Biochemist: This site, on a 2Fe-2S ferredoxin-type domain-containing protein from Burkholderiales, sets greasy and aromatic side chains among loops bearing both kinds of charge. How does a nanobody cover the one while accommodating the other?

The target is: MTDTPDPTDSAAYAVTLLPGQWRFLATGDDTLLAAAARAGVRIPSACRNGTCRTCMCRLAQGEVAYPGGRPGLTADEMEEGWILACVARPRADLRIDAPGASALEKTTPRPIITGPRR

The starting nanobody is: EVQLVESGGGVVQPGGSLRLSCAASGFTISDYNMYWYRQAAGIERELIASIDEGGKTLYVDSVKGRFTISRDNSENTMYLQMNSLRAEDTGLYYCAAIRYDEDNTEEYWGQGTLVTVSS

The predicted pose of the binder on its target:
């Protein structure tokens, strides 16, 4: 019966990854990598600490922050909209060019009956 | 065969409450992330609430504290309890069931149910 109260500063933002139009909500406490994974979407990553640039993608709309410290991006890259999804946290609704995003593989596929296909 | 059907929309005064339902048929919602979107006139459809397969809920700031998303997998239905309604909540409300799978992109949408908040 008991619901856990949300923290007052944990409102969620809408995130859309392009071109695949992967959509999910993320709080300002989520890295984009973690929020995507929760929604079943993989963003490529390696170091998870913002140094190796494998998770680099481009912010088309919105704003992010790096509360854990400066990412491995130049100031010019950040001004041009480049972000590191493994350490970036949203501060607004986001649209992100992330062509490397893909679906996470599920270990137990289930049968799906779709109307248009069958 | 496969469909999501929203219901529960209507006309309500500011401060009032509505409960929307999103009933699924032709598939089971238990392994899907479930979403509510809304679309006001002249505005792009916006994602406002989500509930994942494990029951974690997230809300955008404009509805947080007023709306509650929930799911009942045994009834194959998702709900949105909307309290303290405001004029800016007026719009067409859609539910969606989304699962991203390497073999299939599985995305189902309802037709929408209209909520009008006016005095």
């Amino acid at each position: 019966m008991t619901d856990t109260p949300d923290p007052t500063d944990s409102a969620a933002y809408a995130v859309t990854l392009l071109p695949g139009q992967w959509r999910f909500l993320a709080t300002g406490d989520d890295t984009l990598l973690a929020a995507a994974a929760r929604a079943g979407v993989r963003i490529p990553s390696a170091c998870r600490n913002g140094t190796c640039r494998t998770c680099m993608c481009r912010l088309a709309q919105g704003e992010v922050a790096y509360p854990g410290g400066r990412p491995g991006l130049t100031a010019d890259e950040m001004e041009e909209g480049w972000i590191l999804a493994c350490v970036a946290r949203p501060r607004a609704d986001l649209r992100i060019d992330a062509p490397g995003a893909s679906a996470l593989e599920k270990t137990t596929p289930r049968p799906i009956i779709t109307g248009p296909r069958r | 065969e496969v469909q999501l059907v929203e219901s529960g929309g209507g006309v309500v005064q500011p401060g009032g409450s509505l409960r929307l339902s999103c009933a699924a048929s032709g598939f089971t919602i238990s392994d899907y992330n479930m979403y509510w979107y809304r679309q006001a006139a002249g505005i792009e459809r916006e994602l406002i609430a989500s509930i994942d397969e494990g029951g974690k809920t997230l809300y955008v700031d404009s509805v947080k504290g007023r709306f509650t998303i929930s799911r009942d997998n045994s009834e194959n239905t998702m709900y949105l309890q909307m309290n303290s309604l405001r004029a800016e909540d007026t719009g067409l409300y859609y539910c969606a069931a989304i699962r991203y799978d390497e073999d299939n992109t599985e995305e189902y949408w309802g037709q929408g149910t209209l909520v009008t908040v006016s005095s």

Structural biologist: Every structure and effect on binding here is computed, not measured. Numbering runs sequentially along each chain, with no antibody scheme. Each round edits the running best binder, initially this one.

Biochemist: If the binder carries E53R, T57K and L58N, does predicted binding get stronger?

Structural biologist: No, it weakens sharply, with no reliable placement. These CDR2 edits remove Glu53's salt bridge to target Lys106 and Leu58's nonpolar contact with target Leu25, while Thr57 has no steady partner to lose. Either loss could matter.

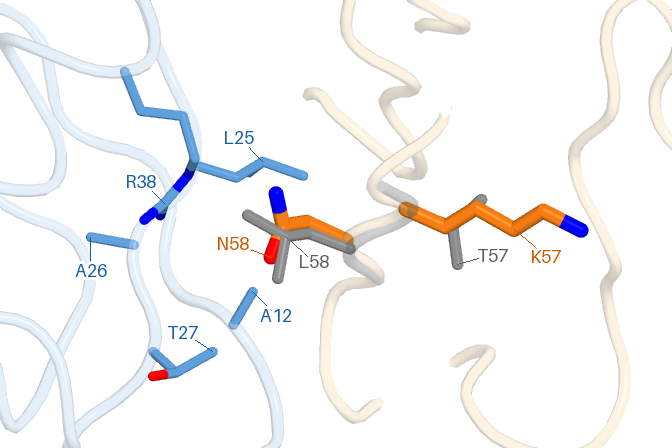
L58N and T57K overlaid on the earlier pose near target Leu25 and Arg38, with old side chains gray, new ones orange and target residues blue. Each close-up shows one of several predicted models, with close polar atoms joined by dashes; the text counts only contacts that most of the models share.

Biochemist: Are D31Q, Y59W and Y100N expected to enhance or reduce affinity?

Structural biologist: To reduce it greatly, leaving the docking uncertain. Tyr100 in CDR3 lies against target Trp22, Val41 and Ala103, a surface asparagine is probably too small and polar to cover. Asp31's salt bridge to target Arg110 also goes, and Tyr59 changes too, so blame is unassigned.

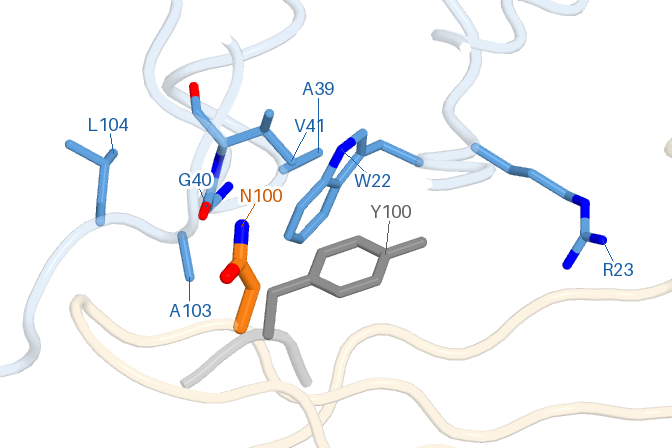
Y100N overlaid on the earlier pose, near target Trp22, Val41 and Ala103.

Biochemist: Frankly, are D31A, Y59F and E107R bad news for binding?

Structural biologist: Yes, predicted binding suffers badly, and no convincing complex emerges. Alanine in CDR1 cannot pair with target Arg110. Tyr59 bonds to target Ala12 through its backbone, which phenylalanine could preserve, and Glu107 has no steady contact. The loss of two acids is one possible cause.

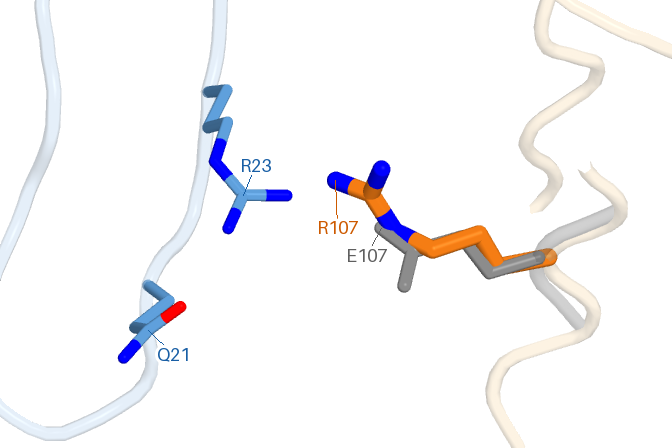
E107R overlaid on the earlier pose, near target Gln21 and Arg23.

Biochemist: With K56E and Y100F, would binding suffer?

Structural biologist: Yes, severely, in a prediction that settles on no clear arrangement. Lys56 in CDR2 sits near target Arg38, so an acid looks reasonable there. But Tyr100 hydrogen-bonds to the backbone of target Arg23, and removing its hydroxyl may cost that bond.

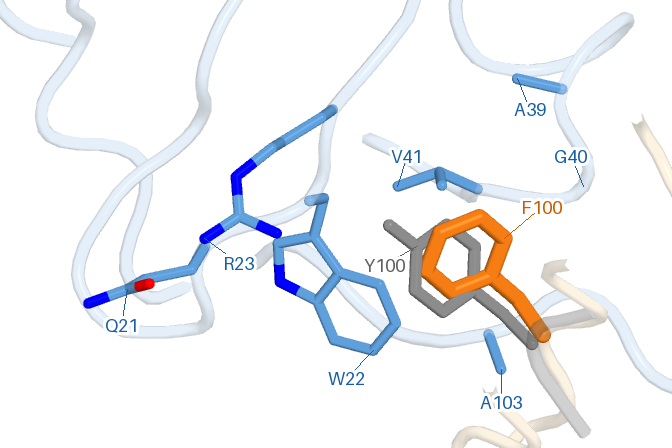
Y100F overlaid on the earlier pose, near target Trp22 and Arg23.

Biochemist: Do Y32A and L58W improve binding?

Structural biologist: No, modelled binding is far worse, and the geometry is unreliable. Alanine strips away the CDR1 ring that touches and hydrogen-bonds to target Arg110. Tryptophan may also be too bulky for Leu58's place against target Leu25.

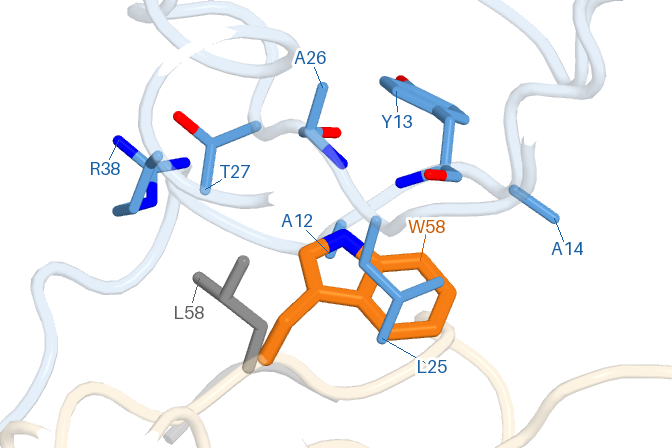
L58W overlaid on the earlier pose, near target Ala12 and Leu25.

Biochemist: Would Y59R with Y100F make binding stronger?

Structural biologist: No, it is predicted to weaken greatly, without a trustworthy fit. Tyr100 again loses its hydroxyl, while arginine might disturb the CDR2 backbone where it bonds to target Ala12. The two effects can't be separated.

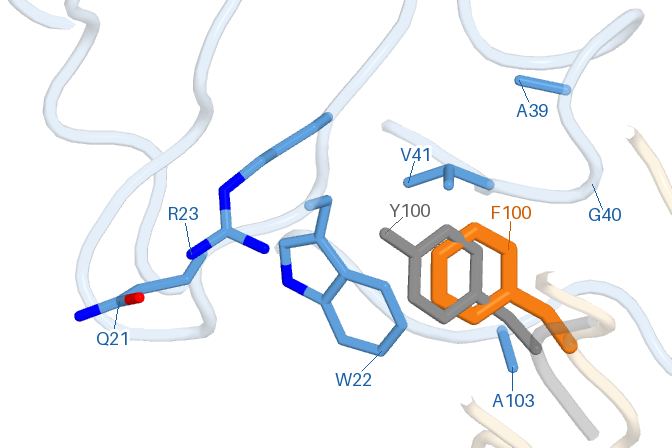
Y100F overlaid on the earlier pose, beside target Trp22, Arg23 and Val41.

Biochemist: Should we expect D31Q and R99Y to raise or lower affinity?

Structural biologist: To lower it. Tyr99 in CDR3 removes a positive charge beside target Arg110 and rests against that residue and target Lys106. However, Gln31 trades the salt bridge for contact with target Pro111, and the binder shifts. Any relief of repulsion apparently fails to compensate.

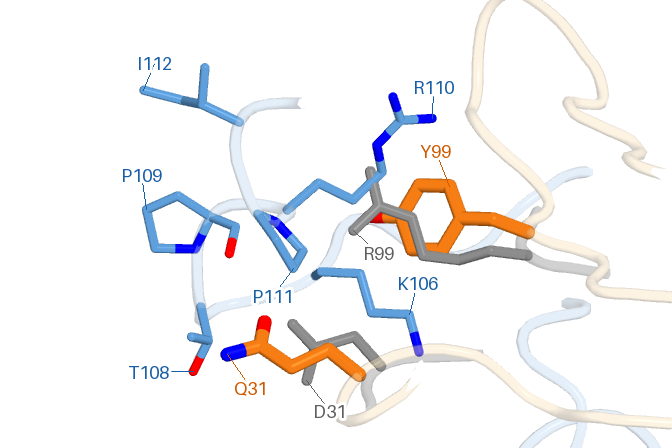
R99Y and D31Q with target Lys106, Arg110 and Pro111.

Biochemist: Are K56R and T105N bad news?

Structural biologist: No, good news: predicted binding rises, and both enter the running best. Arg56 stays against target Arg38 and adds a salt bridge to target Asp30, plausibly through its broader charged group. Asn105 in CDR3 grazes target Trp22 and Ala103, where threonine has no steady contact. Elsewhere, binder Lys64 reaches target Asp9, and binder Asn33 loses a hydrogen bond. Neither edit earns sole credit.

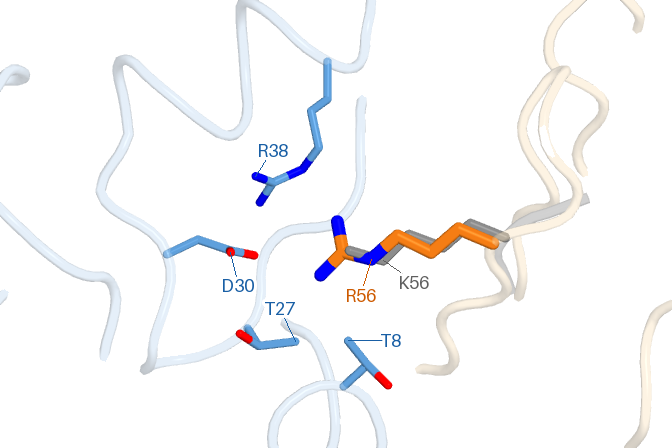
K56R with target Asp30 and Arg38.

Biochemist: If R56N and N105Y follow, does binding suffer?

Structural biologist: Yes, computed binding falls steeply, with no dependable placement. Asparagine gives up the salt bridge to target Asp30, and tyrosine may crowd the spot beside target Trp22.

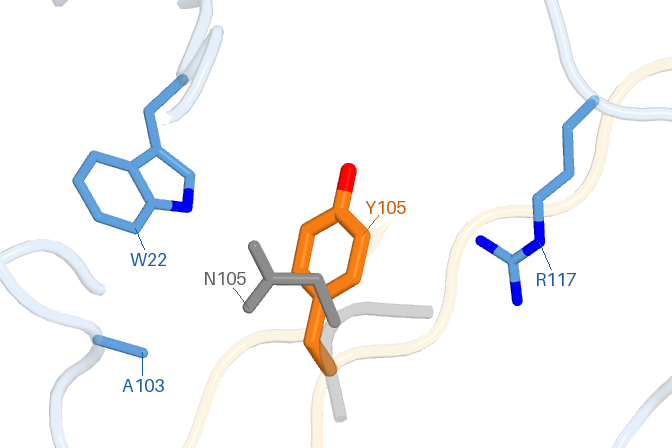
N105Y overlaid on the earlier pose, near target Trp22 and Ala103.

Biochemist: Do T57I, D101Y and E102Y improve binding?

Structural biologist: Yes, the prediction improves, and all three carry forward. In CDR3, Tyr102 rests on target Glu105, replacing an acid that probably repels it. Tyr101 meets target Thr108, whereas Asp101 only brushes target Ala103. Position 57 loses a faint contact with target Thr8, and binder Arg99 leaves target Lys106. Exchanging acids for rings is a plausible source of the gain.

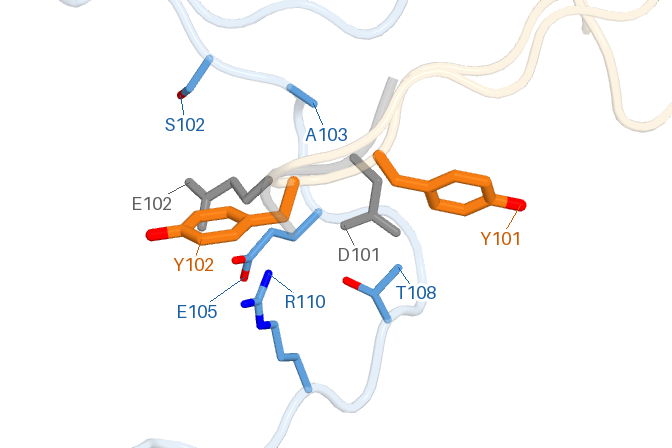
E102Y and D101Y with target Ala103, Glu105 and Thr108.

Biochemist: If the binder carries Y35T, R56L and Y100F, does it hold more tightly?

Structural biologist: No, predicted binding is much weaker, and the complex is poorly defined. Leucine cannot pair with target Asp30, phenylalanine lacks the hydroxyl that probably bonds to target Arg23, and CDR1 loses a ring skimming target Arg23 and Phe24.

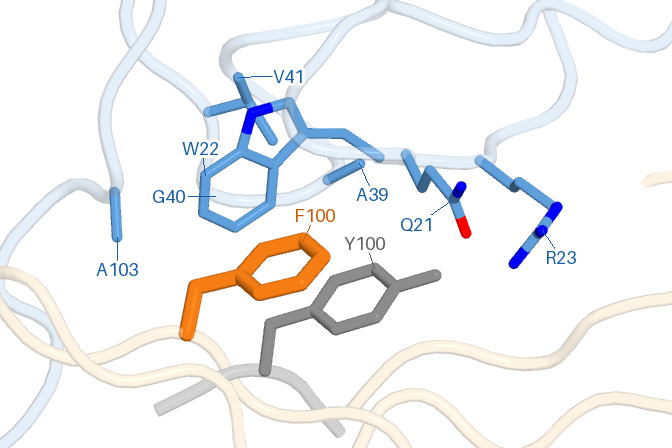
Y100F with target Trp22, Arg23 and Val41.

Biochemist: Is D52E expected to be enhancing or reducing?

Structural biologist: Neither, so Asp52 stays. Either acid at this CDR2 position forms a salt bridge with target Arg38. Binder Tyr101 and Tyr102 gain contacts around target Glu105, while binder Glu53 loses its bridge to target Lys106, so the changes may cancel.

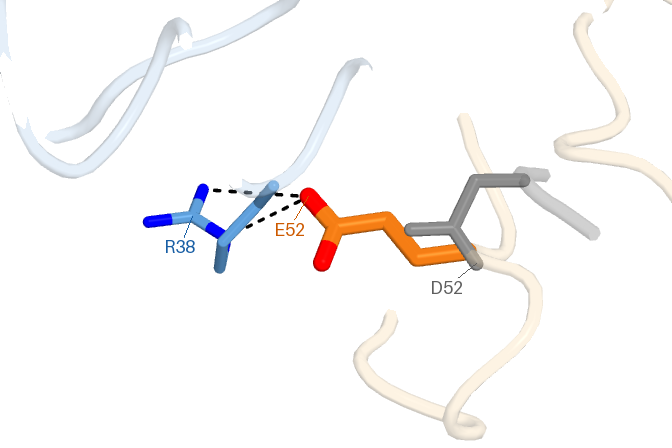
D52E with target Arg38.

Biochemist: Do D52G, R56W and Y100E spell trouble?

Structural biologist: Yes, modelled binding suffers heavily, and the binder docks differently. The salt bridges to target Arg38 and Asp30 vanish. Trp56 lands by target Pro44 and Pro99, and Glu100 pairs with target Arg42, away from the patch tyrosine covers. These new contacts appear to be poor substitutes.

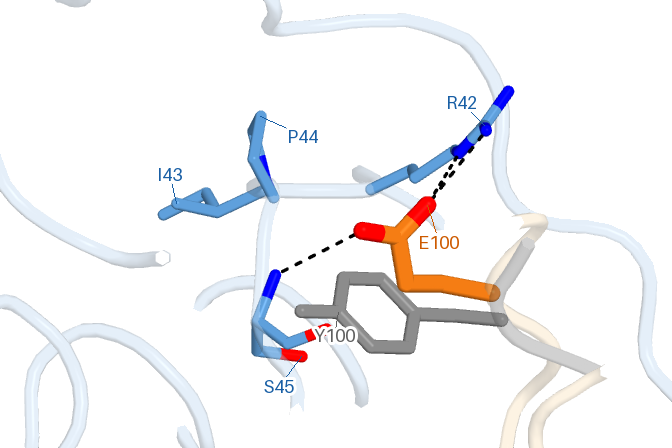
Y100E near target Arg42, Pro44 and Ser45, with the old binder overlaid on the new pose.

Biochemist: Would binding suffer with N105I alone?

Structural biologist: Yes, it is predicted to. Isoleucine sits more fully against target Trp22 than asparagine does, so packing doesn't explain the loss. The position may prefer a small polar group.

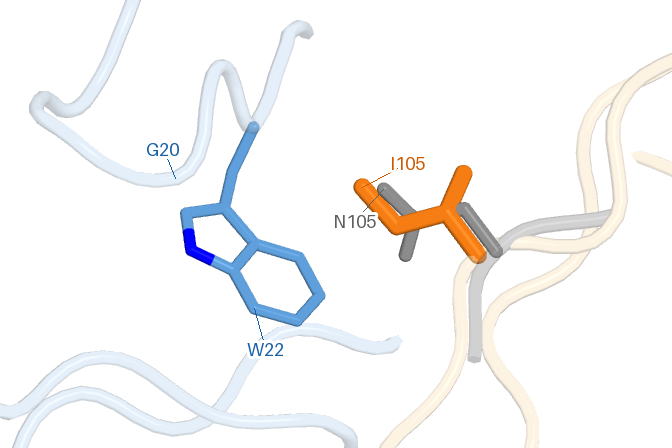
N105I with target Gly20 and Trp22.

Biochemist: Does E106I improve binding?

Structural biologist: Yes, computed binding strengthens, giving a new running best. Glu106 in CDR3 has no steady partner, whereas isoleucine meets target Thr108, whose methyl group may suit it. Binder Ile51 and Ile57 also pick up target Asp3, while Tyr102 loses packing against target Glu105, so the benefit may not be purely local.

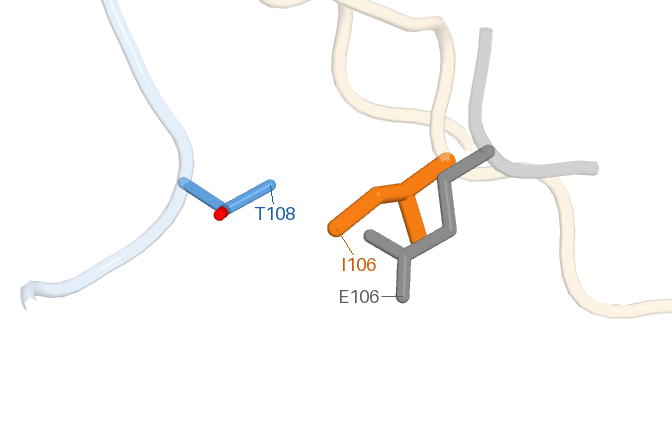
E106I with target Thr108.

Biochemist: With Y101L, would binding get stronger?

Structural biologist: No, predicted binding stays about the same, and Tyr101 remains. Leucine touches target Lys106 in place of Glu105 and Thr107 through Pro109, while binder Asn33 regains its hydrogen bond to target Ala39. A ring seems dispensable here.

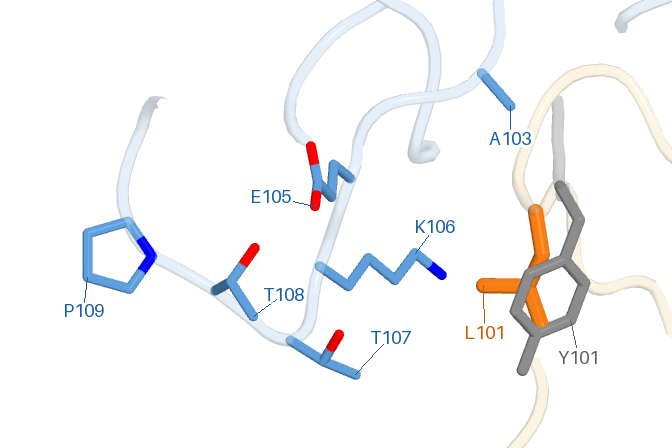
Y101L with target Glu105 through Pro109.

Biochemist: Are L58G and Y101W expected to enhance or reduce affinity?

Structural biologist: To reduce it greatly. Leu58 nestles among target Asp9, Ala12 and Leu25, but glycine hardly reaches that leucine. Trp101 only skims the loop that tyrosine lies along. The binder shifts, and CDR2 loses contacts with target Asp3 and Asp9. An emptied hydrophobic contact is a likely cause, though the larger ring may contribute.

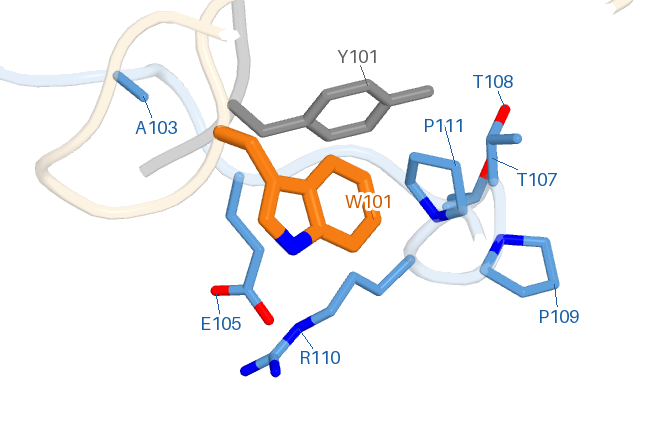
Y101W with target Ala103, Thr108 and Pro109.

Biochemist: Which design comes out best overall?

Structural biologist: The one carrying K56R, T57I, D101Y, E102Y, T105N and E106I. It is predicted to bind far better than the start, with a confidently modelled interface.

Its sequence is: EVQLVESGGGVVQPGGSLRLSCAASGFTISDYNMYWYRQAAGIERELIASIDEGGRILYVDSVKGRFTISRDNSENTMYLQMNSLRAEDTGLYYCAAIRYYYDNNIEYWGQGTLVTVSS

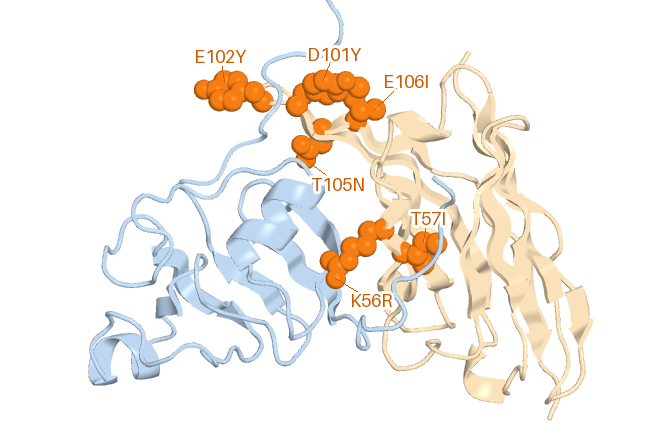
The final complex, with the target pale blue, the binder pale orange and side chains that differ from the start as orange spheres.

Biochemist: So what does this target want from a binder?

Structural biologist: The predictions favor a nonpolar center, with binder Leu47 and Leu58 against target Leu25, and Tyr100 covering target Trp22 and Val41 while bonding to the backbone of target Arg23. Around it, they favor arginine at 56, bridging to target Asp9 and Asp30, and either acid at 52. In CDR3, they favor sizeable uncharged side chains at 101, 102 and 106 along the target's Ser102 to Pro109 loop, and asparagine at 105, which hydrogen-bonds to target Gly20 and Trp22 in the final model.

They argue against isoleucine at 105, replacing Leu58 or Tyr100, and removing the positive charge at 56. Even phenylalanine at 100 appears only in much poorer designs, though the warnings about 56, 58 and 100 all rest on combined edits.